# Mutating a minibinder against a Pseudomonas DUF7673 domain

The binder covered a largely helical surface of the target, a DUF7673 domain-containing protein from Pseudomonas, where exposed leucines and isoleucines lay among charged side chains. The 63-residue binder used two helices joined by a loop. All structures and binding effects described here were computed, and none was measured.

Target sequence: MTFSRLKSDDFLGAGCGEVSAGVDDNMTWALRTLIITAIEEGPHSEAAACFLLAWYDADTHGGFSLQQLWSMDDKLLSAVRLVFHWLGERKVRPEDLGLELAFKIIGRRQTP

Starting binder sequence: MAKKKKGKKSKKEKKIEKIELLLEILEELIEKYKNGSGVDKKFLQRMIESLMEAINEIIKDMQ

In silico complex, binder last:
Amino acid sequence: MTFSRLKSDDFLGAGCGEVSAGVDDNMTWALRTLIITAIEEGPHSEAAACFLLAWYDADTHGGFSLQQLWSMDDKLLSAVRLVFHWLGERKVRPEDLGLELAFKIIGRRQTP
Amino acid sequence: MAKKKKGKKSKKEKKIEKIELLLEILEELIEKYKNGSGVDKKFLQRMIESLMEAINEIIKDMQ
């Protein structure tokens, strides 16, 4: 159990071949930004979490209020724009991306 | 409202908690990368690398 330095080679191994592309670098950046923001205790965490959870399971967590965009800084807004645009083009759930645990963690951290 | 655990964490404790949450997320992504069927491995690899970089930055900031 060390926090000194993590490298992907230590966990993934070598030789991963071609995979089906569905998400580009901008989308990866946007999802990372939203997830990290949603799990930190900061002024933007609720808005980021609400956006992601509305995608994942609006029946449980409710929808996303558009006025919450007003609480977001420029970085977070850029991330939201990218994800929203991408979701309009593709029918992909967080669990299809391997993100189900991430979104469950975010949901548990959002207390009513 | 005295010493409530939820409301009174040091900056270092908050960073450690964030690292622990990110590590939980990473464990699932790595498992899906290695064992998932029908997954986008390129996305998983990039997300794993991005989250590892974020953890490394938090660790560096603690030192």

Each design added mutations to the reference, meaning the best design up to that point, and was compared with it. The starting binder was the first reference.

## 1. p.Ile19Met and p.Leu22Tyr

In the prediction, p.Ile19Met with p.Leu22Tyr appeared to impair binding. Binder position 19 had no lasting target contact as either residue. Tyr22 kept the leucine's contact with target Ile39 and added a hydrogen bond to target Glu40, while binder Glu49 gained one to target Ser8. However, binder Lys18 lost contact with target Ile39, so the larger ring may have disturbed neighbouring packing. The reference was unchanged.

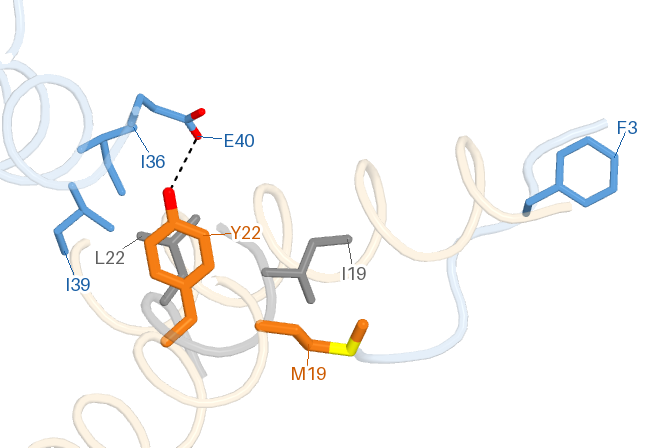
Binder p.Leu22Tyr and p.Ile19Met with target Phe3, Ile36, Ile39 and Glu40, showing old side chains in gray, new ones in orange and target residues in blue. In every panel, a dashed line is a polar contact in that particular model; some don't hold up in repeat predictions, and the text doesn't count them.

## 2. p.Glu24Leu and p.Lys41Glu

For predicted binding, p.Glu24Leu with p.Lys41Glu was beneficial. Binder Glu24 had rested against target Ile105, whereas Leu24 only grazed target Leu101 and Ile105. Binder position 41 stayed clear of the target, and binder Val39 gained contact with target Leu97. Removing a charge beside hydrophobic side chains may have helped, though neither mutation was tested alone. This design became the reference.

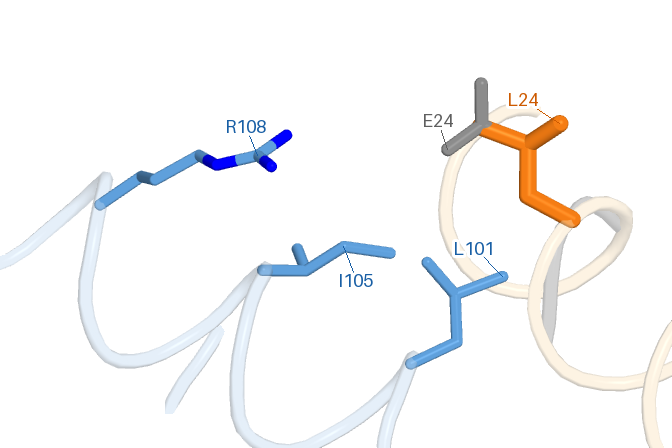
Binder p.Glu24Leu with target Leu101, Ile105 and Arg108.

## 3. p.Glu28Arg and p.Tyr33Lys

With p.Glu28Arg and p.Tyr33Lys installed, the design was predicted to be a roughly equivalent binder. Arg28 lay against target Leu101, as the glutamate had, and removed a like-charge pairing with target Glu100. Lys33 gave up the tyrosine's faint contact with target Leu12. Binder Glu53 also gained a salt bridge to target Arg32, but the more favorable charge pairings brought no net gain. The mutations were not kept.

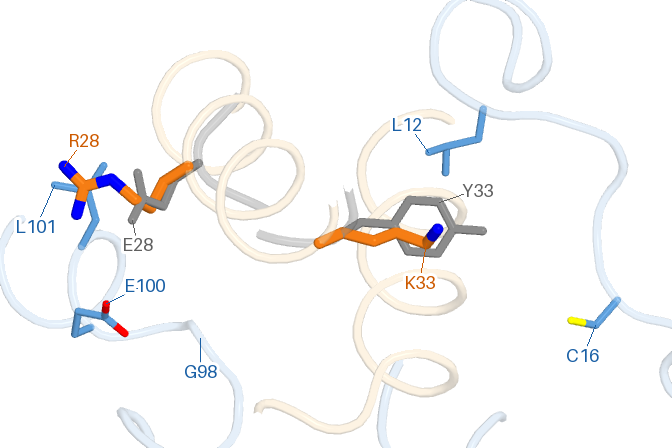
Binder p.Glu28Arg and p.Tyr33Lys with target Leu12, Glu100 and Leu101.

## 4. p.Arg46Tyr and p.Ala54Asn

Together, p.Arg46Tyr and p.Ala54Asn appeared to impair modelled binding severely. Tyr46 lay against target Asp25 and Thr28 but could not replace the arginine's salt bridge to Asp25. Asn54 pressed a polar amide against target Ile36, which the alanine had only brushed. The binder shifted: its Lys18 and Leu22 left target Ile39, and its Leu29 left target Leu99. Either new side chain may have been a poor fit, and both were discarded.

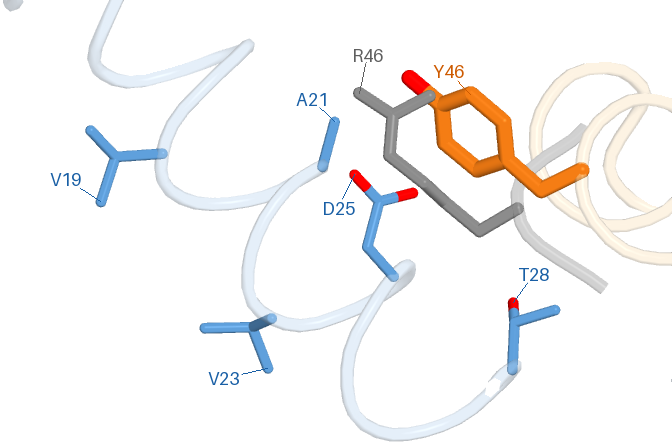
Binder p.Arg46Tyr with target Val19, Asp25 and Thr28.

## 5. p.Ile25Met and p.Leu29Val

For computed binding, p.Ile25Met with p.Leu29Val was harmful. Met25 kept the contact with target Ala102 but traded target Ile105 for Ile35. The shorter Val29 met target Gly98 instead of Leu99. The binder moved, making some new contacts but separating its Leu21 from target Ile105 and its Lys18 from target Ile39. Both mutations preserved hydrophobicity, which suggested that shape mattered here too. The reference stood.

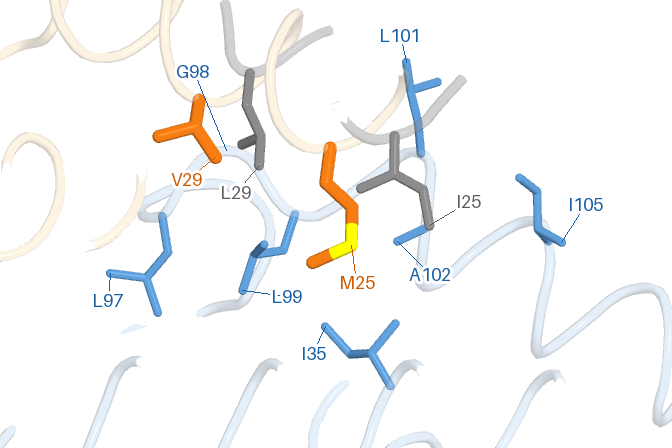
Binder p.Ile25Met and p.Leu29Val with target Ile35, Gly98, Leu99, Ala102 and Ile105.

## 6. p.Lys42Ser and p.Arg46Ser

With p.Lys42Ser and p.Arg46Ser installed, the design was expected to bind about as well as the reference. Binder position 42 made no regular contact before or after. Ser46 still touched target Thr28 but lost the arginine's contact with target Val19 and its salt bridge to target Asp25. That bridge therefore seemed dispensable in this setting, and its loss was unlikely to be the whole explanation for design 4. Neither serine was carried forward.

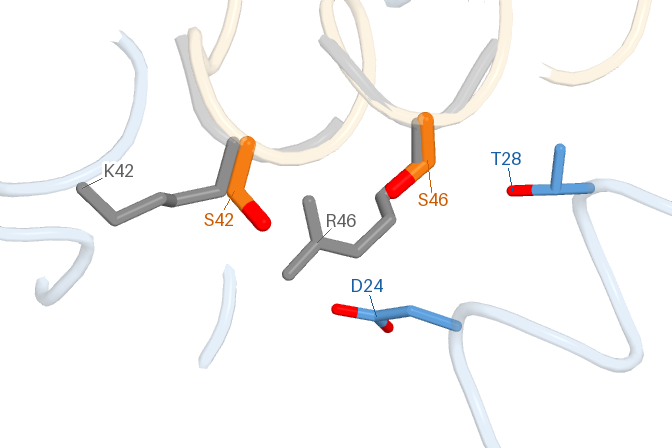
Binder p.Arg46Ser and p.Lys42Ser with target Asp24 and Thr28, the old binder superimposed on the new pose.

## 7. p.Leu24Met and p.Lys34Arg

The pair p.Leu24Met and p.Lys34Arg appeared to have little effect on predicted binding. Met24 skimmed target Leu101 and Ile105 just as the leucine had, consistent with a peripheral position that accepted either hydrophobic residue. Arg34 reached target Phe11, which the lysine had not, without evident benefit. The reference was retained.

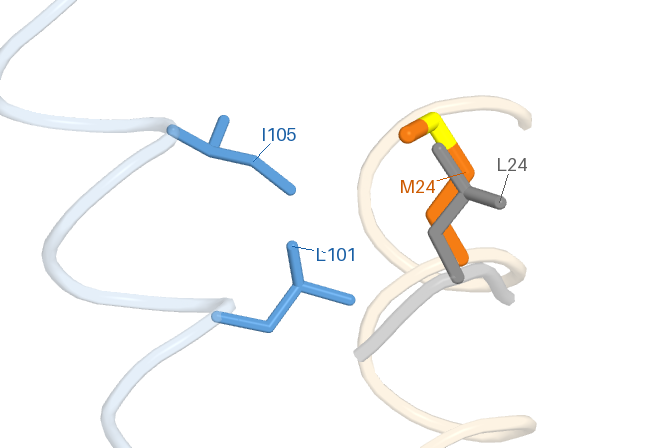
Binder p.Leu24Met with target Leu101 and Ile105.

## 8. p.Leu22Ala and p.Ile59Val

For modelled binding, p.Leu22Ala with p.Ile59Val was beneficial. Binder Leu22 had sat against target Ile36 and Ile39, which Ala22 touched only lightly. Binder position 59 remained out of contact. Meanwhile, binder Leu51 and Ala54 settled onto target Ile36. Less bulk at position 22 may have let the second helix approach, a reading that also fitted the poorer result with tyrosine, although p.Ile59Val could have contributed. This design became the reference.

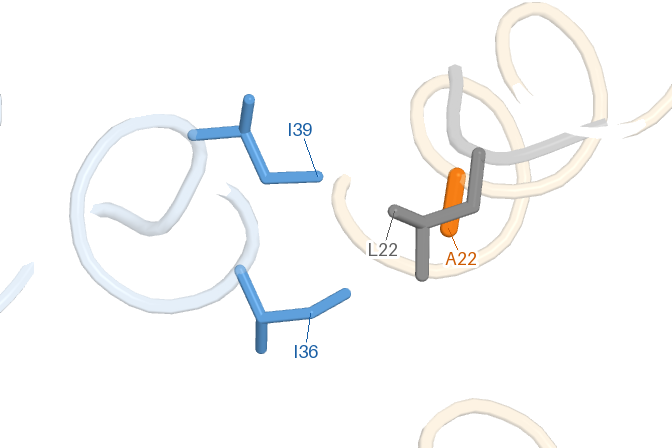
Binder p.Leu22Ala with target Ile36 and Ile39.

## 9. p.Ser50Glu and p.Ile55Val

With p.Ser50Glu and p.Ile55Val installed, the design was predicted to be a far inferior binder. Binder Ser50 had lain against target Arg32 and hydrogen-bonded to it, while binder Ile55 had no persistent target contact. The mutant could not be placed reliably on the target, so its contacts were unknown and the decline could not be assigned to either mutation. The reference stayed in place.

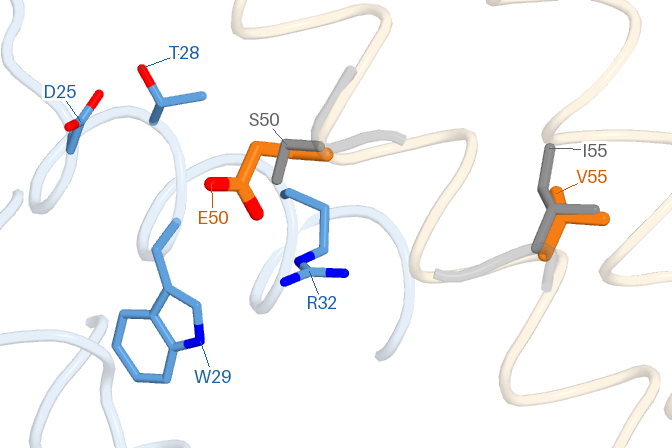
Binder p.Ser50Glu and p.Ile55Val with target Asp25, Thr28, Trp29 and Arg32, the mutant superimposed on the earlier design's pose.

## 10. p.Lys14Glu and p.Lys32Leu

In combination, p.Lys14Glu and p.Lys32Leu appeared to impair computed binding greatly. Binder Lys14 had touched target Glu41, and binder Lys32 had rested on target Gly98 while forming a salt bridge to target Glu100. No dependable binding arrangement emerged for the mutant. Removing both positive charges near target acids, and making one negative, was a plausible cause. Both mutations were dropped.

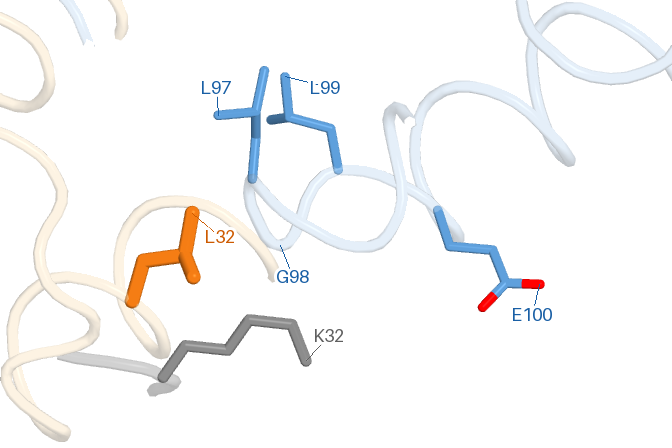
Binder p.Lys32Leu with target Leu97, Gly98, Leu99 and Glu100.

## 11. p.Val39His and p.Ser50Glu

For predicted binding, p.Val39His with p.Ser50Glu was beneficial. In the binder's loop, His39 exchanged the valine's contact with target Leu97 for one with target Gly98 and a hydrogen bond to the backbone of target Asp96. Glu50 replaced the serine's hydrogen bonds to target Arg32 with a salt bridge, and its longer side chain also reached target Thr28 and Trp29. Binder Phe43 gained contacts with target Thr28 and Leu99.

Design 9 had also carried Glu50, so the outcome depended on the accompanying mutation. Val55 may have been damaging there, or His39 may have supported the glutamate here. This design became the reference.

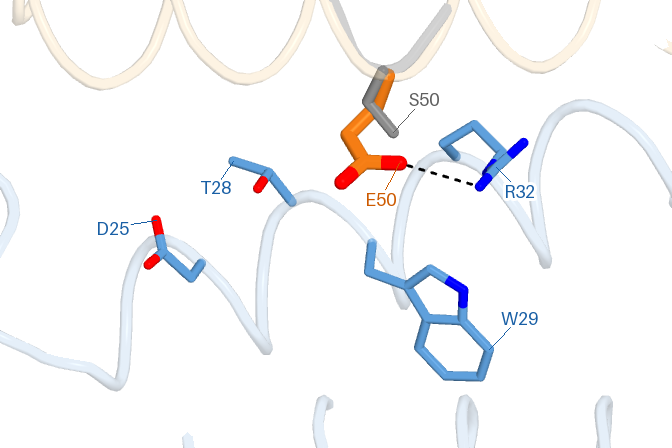
Binder p.Ser50Glu with target Asp25, Thr28, Trp29 and Arg32, the old binder superimposed on the new pose.

## 12. p.Lys3Ala and p.Leu21Asp

With p.Lys3Ala and p.Leu21Asp installed, the design was expected to be an inferior binder. Binder position 3 did not engage the target either way. Leu21 had covered target Ile39 and Arg109; Asp21 formed a salt bridge to Arg109 and touched target Ile105, but left Ile39. The new charge pair probably did not repay the lost hydrophobic packing and the cost of stripping water from a carboxylate. The reference was kept.

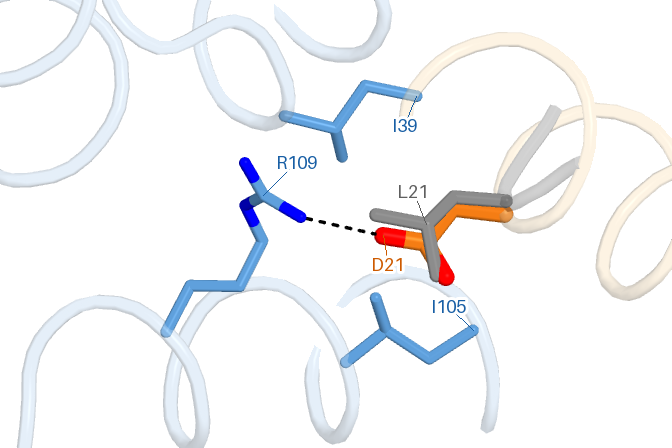
Binder p.Leu21Asp with target Ile39, Ile105 and Arg109.

## 13. p.Lys14Asn and p.Leu29Tyr

The pair p.Lys14Asn and p.Leu29Tyr appeared to impair predicted binding sharply. Asn14 grazed target Glu41, much as the lysine had. Tyr29 kept the contact with target Leu99 and hydrogen-bonded to the backbone of target Leu97. Yet the binder shifted, and its Phe43 lost target Leu99, although its Glu17 gained a salt bridge to target Arg109. Taken with valine in design 5, this suggested that position 29 suited a side chain of leucine's size. Neither mutation was adopted.

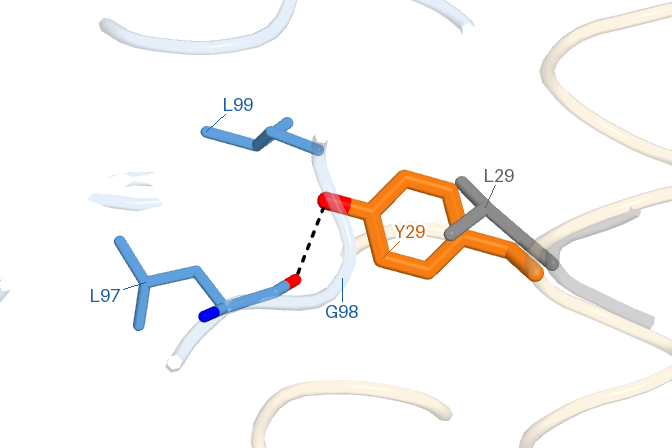
Binder p.Leu29Tyr with target Leu97, Gly98 and Leu99.

## 14. p.Glu17Gln and p.Lys42Leu

For computed binding, p.Glu17Gln with p.Lys42Leu was essentially inconsequential. Gln17 removed a negative charge near target Glu41 and brushed target Arg109. Leu42 reached target Val23, where the lysine had made no lasting contact, and binder Arg46 also met Val23. These changes may have been too peripheral to matter, and the reference remained.

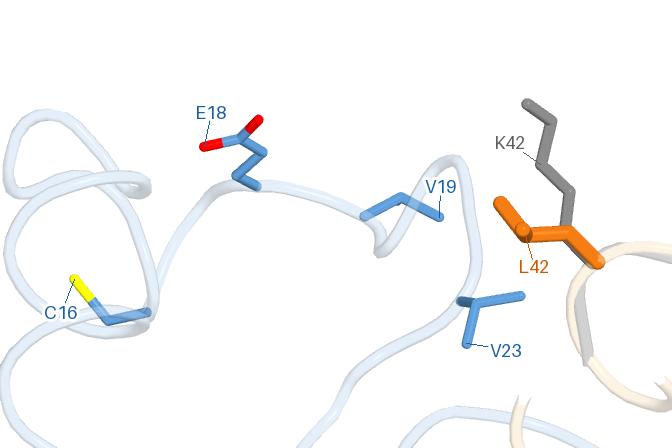
Binder p.Lys42Leu with target Cys16, Glu18, Val19 and Val23.

## 15. p.Lys32Ser and p.Glu49Leu

With p.Lys32Ser and p.Glu49Leu installed, the design was predicted to be a much poorer binder. Ser32 hydrogen-bonded to the backbone of target Gly98, against which the lysine had lain. Binder position 49 stayed out of contact. The binder moved, gaining hydrophobic contacts elsewhere but losing both the His39 hydrogen bond to target Asp96 and the Leu29 contact with target Leu99. As in design 10, the lysine's length or charge may have helped position the binder. The mutations were discarded.

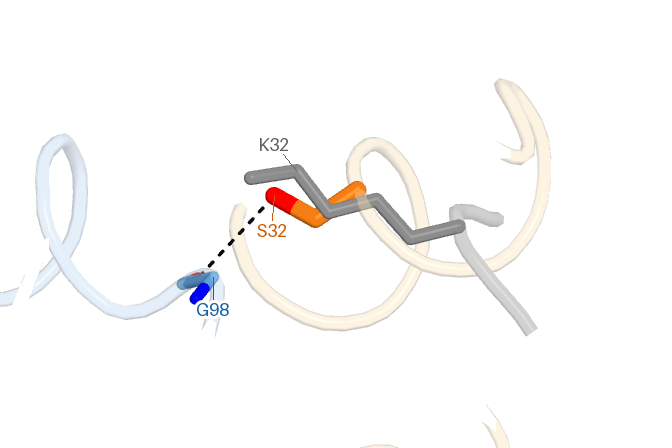
Binder p.Lys32Ser with target Gly98.

## 16. p.Lys18Arg and p.Arg46Ser

Together, p.Lys18Arg and p.Arg46Ser appeared to weaken modelled binding substantially. Binder Lys18 had stretched across target Ile36 and Ile39 to form a salt bridge with target Glu40. Arg18 touched target Glu40 and Glu41 but lost the bridge and both isoleucines. Ser46 lost the bridge to target Asp25, only skimming target Thr28 and Arg32, and the binder shifted. Because Ser46 had been tolerated in design 6, Arg18 was the likelier cause, though the reference had changed in between. Neither mutation was kept.

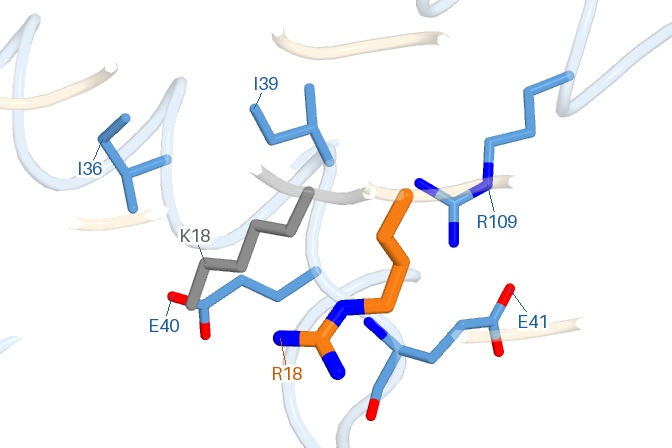
Binder p.Lys18Arg with target Ile36, Ile39, Glu40 and Glu41.

## 17. p.Glu27Ser and p.Leu51Ile

For predicted binding, p.Glu27Ser with p.Leu51Ile made little difference. Binder position 27 did not engage the target, and Ile51 met target Ile36 as the leucine had, so either isomer seemed adequate there. Binder Leu29 lost contact with target Leu99 at no evident cost. The reference was unchanged.

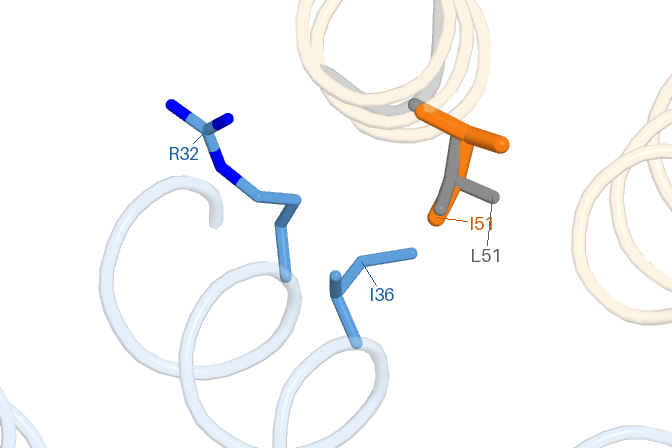
Binder p.Leu51Ile with target Arg32 and Ile36, the old binder superimposed on the new pose.

## The final design

Design 11 was the best overall, carrying p.Leu22Ala, p.Glu24Leu, p.Val39His, p.Lys41Glu, p.Ser50Glu and p.Ile59Val. Its predicted binding was far better than that of the starting binder, and its interface was modelled with confidence.

Final binder sequence: MAKKKKGKKSKKEKKIEKIELALLILEELIEKYKNGSGHDEKFLQRMIEELMEAINEIVKDMQ

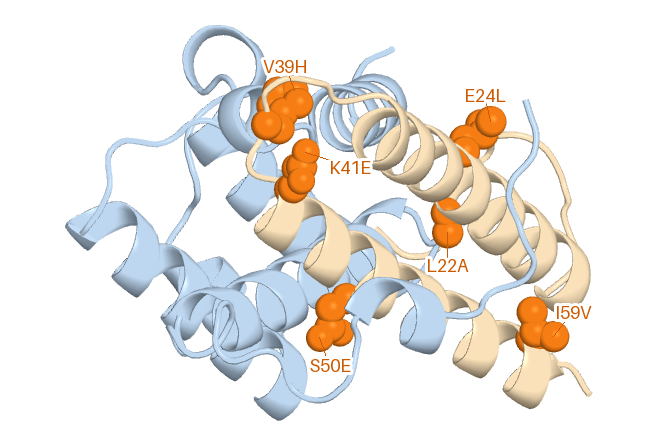
The whole final complex, with the target in pale blue, the binder in pale orange and side chains that differ from the start as orange spheres.

## What the predictions favored

Mutations came in pairs, so preferences at single positions remained inferences. The predictions favored a closely fitted hydrophobic centre. On the first helix, binder Leu21 covered target Ile39, Ile25 met target Ala102 and Ile105, and Leu29 met target Leu99. On the second, binder Phe43 and Met47, neither of them varied, lay against target Thr28 and Leu31, while leucine or isoleucine at binder position 51 covered target Ile36. Alanine suited binder positions 22 and 54, and leucine or methionine suited position 24.

Around that centre, the favored binder residues combined packing with polar contacts: Lys18 reaching target Glu40, Lys32 beside target Gly98, and Glu50 against target Arg32, accompanied by His39 bonding to the backbone of target Asp96.

The predictions argued against tyrosine at binder positions 22, 29 and 46, aspartate at 21, and replacement of the lysines at 18 and 32. Extra hydrogen bonds or salt bridges generally did not pay when hydrophobic packing was lost, and designs that shifted the binder's position on the target all fared worse.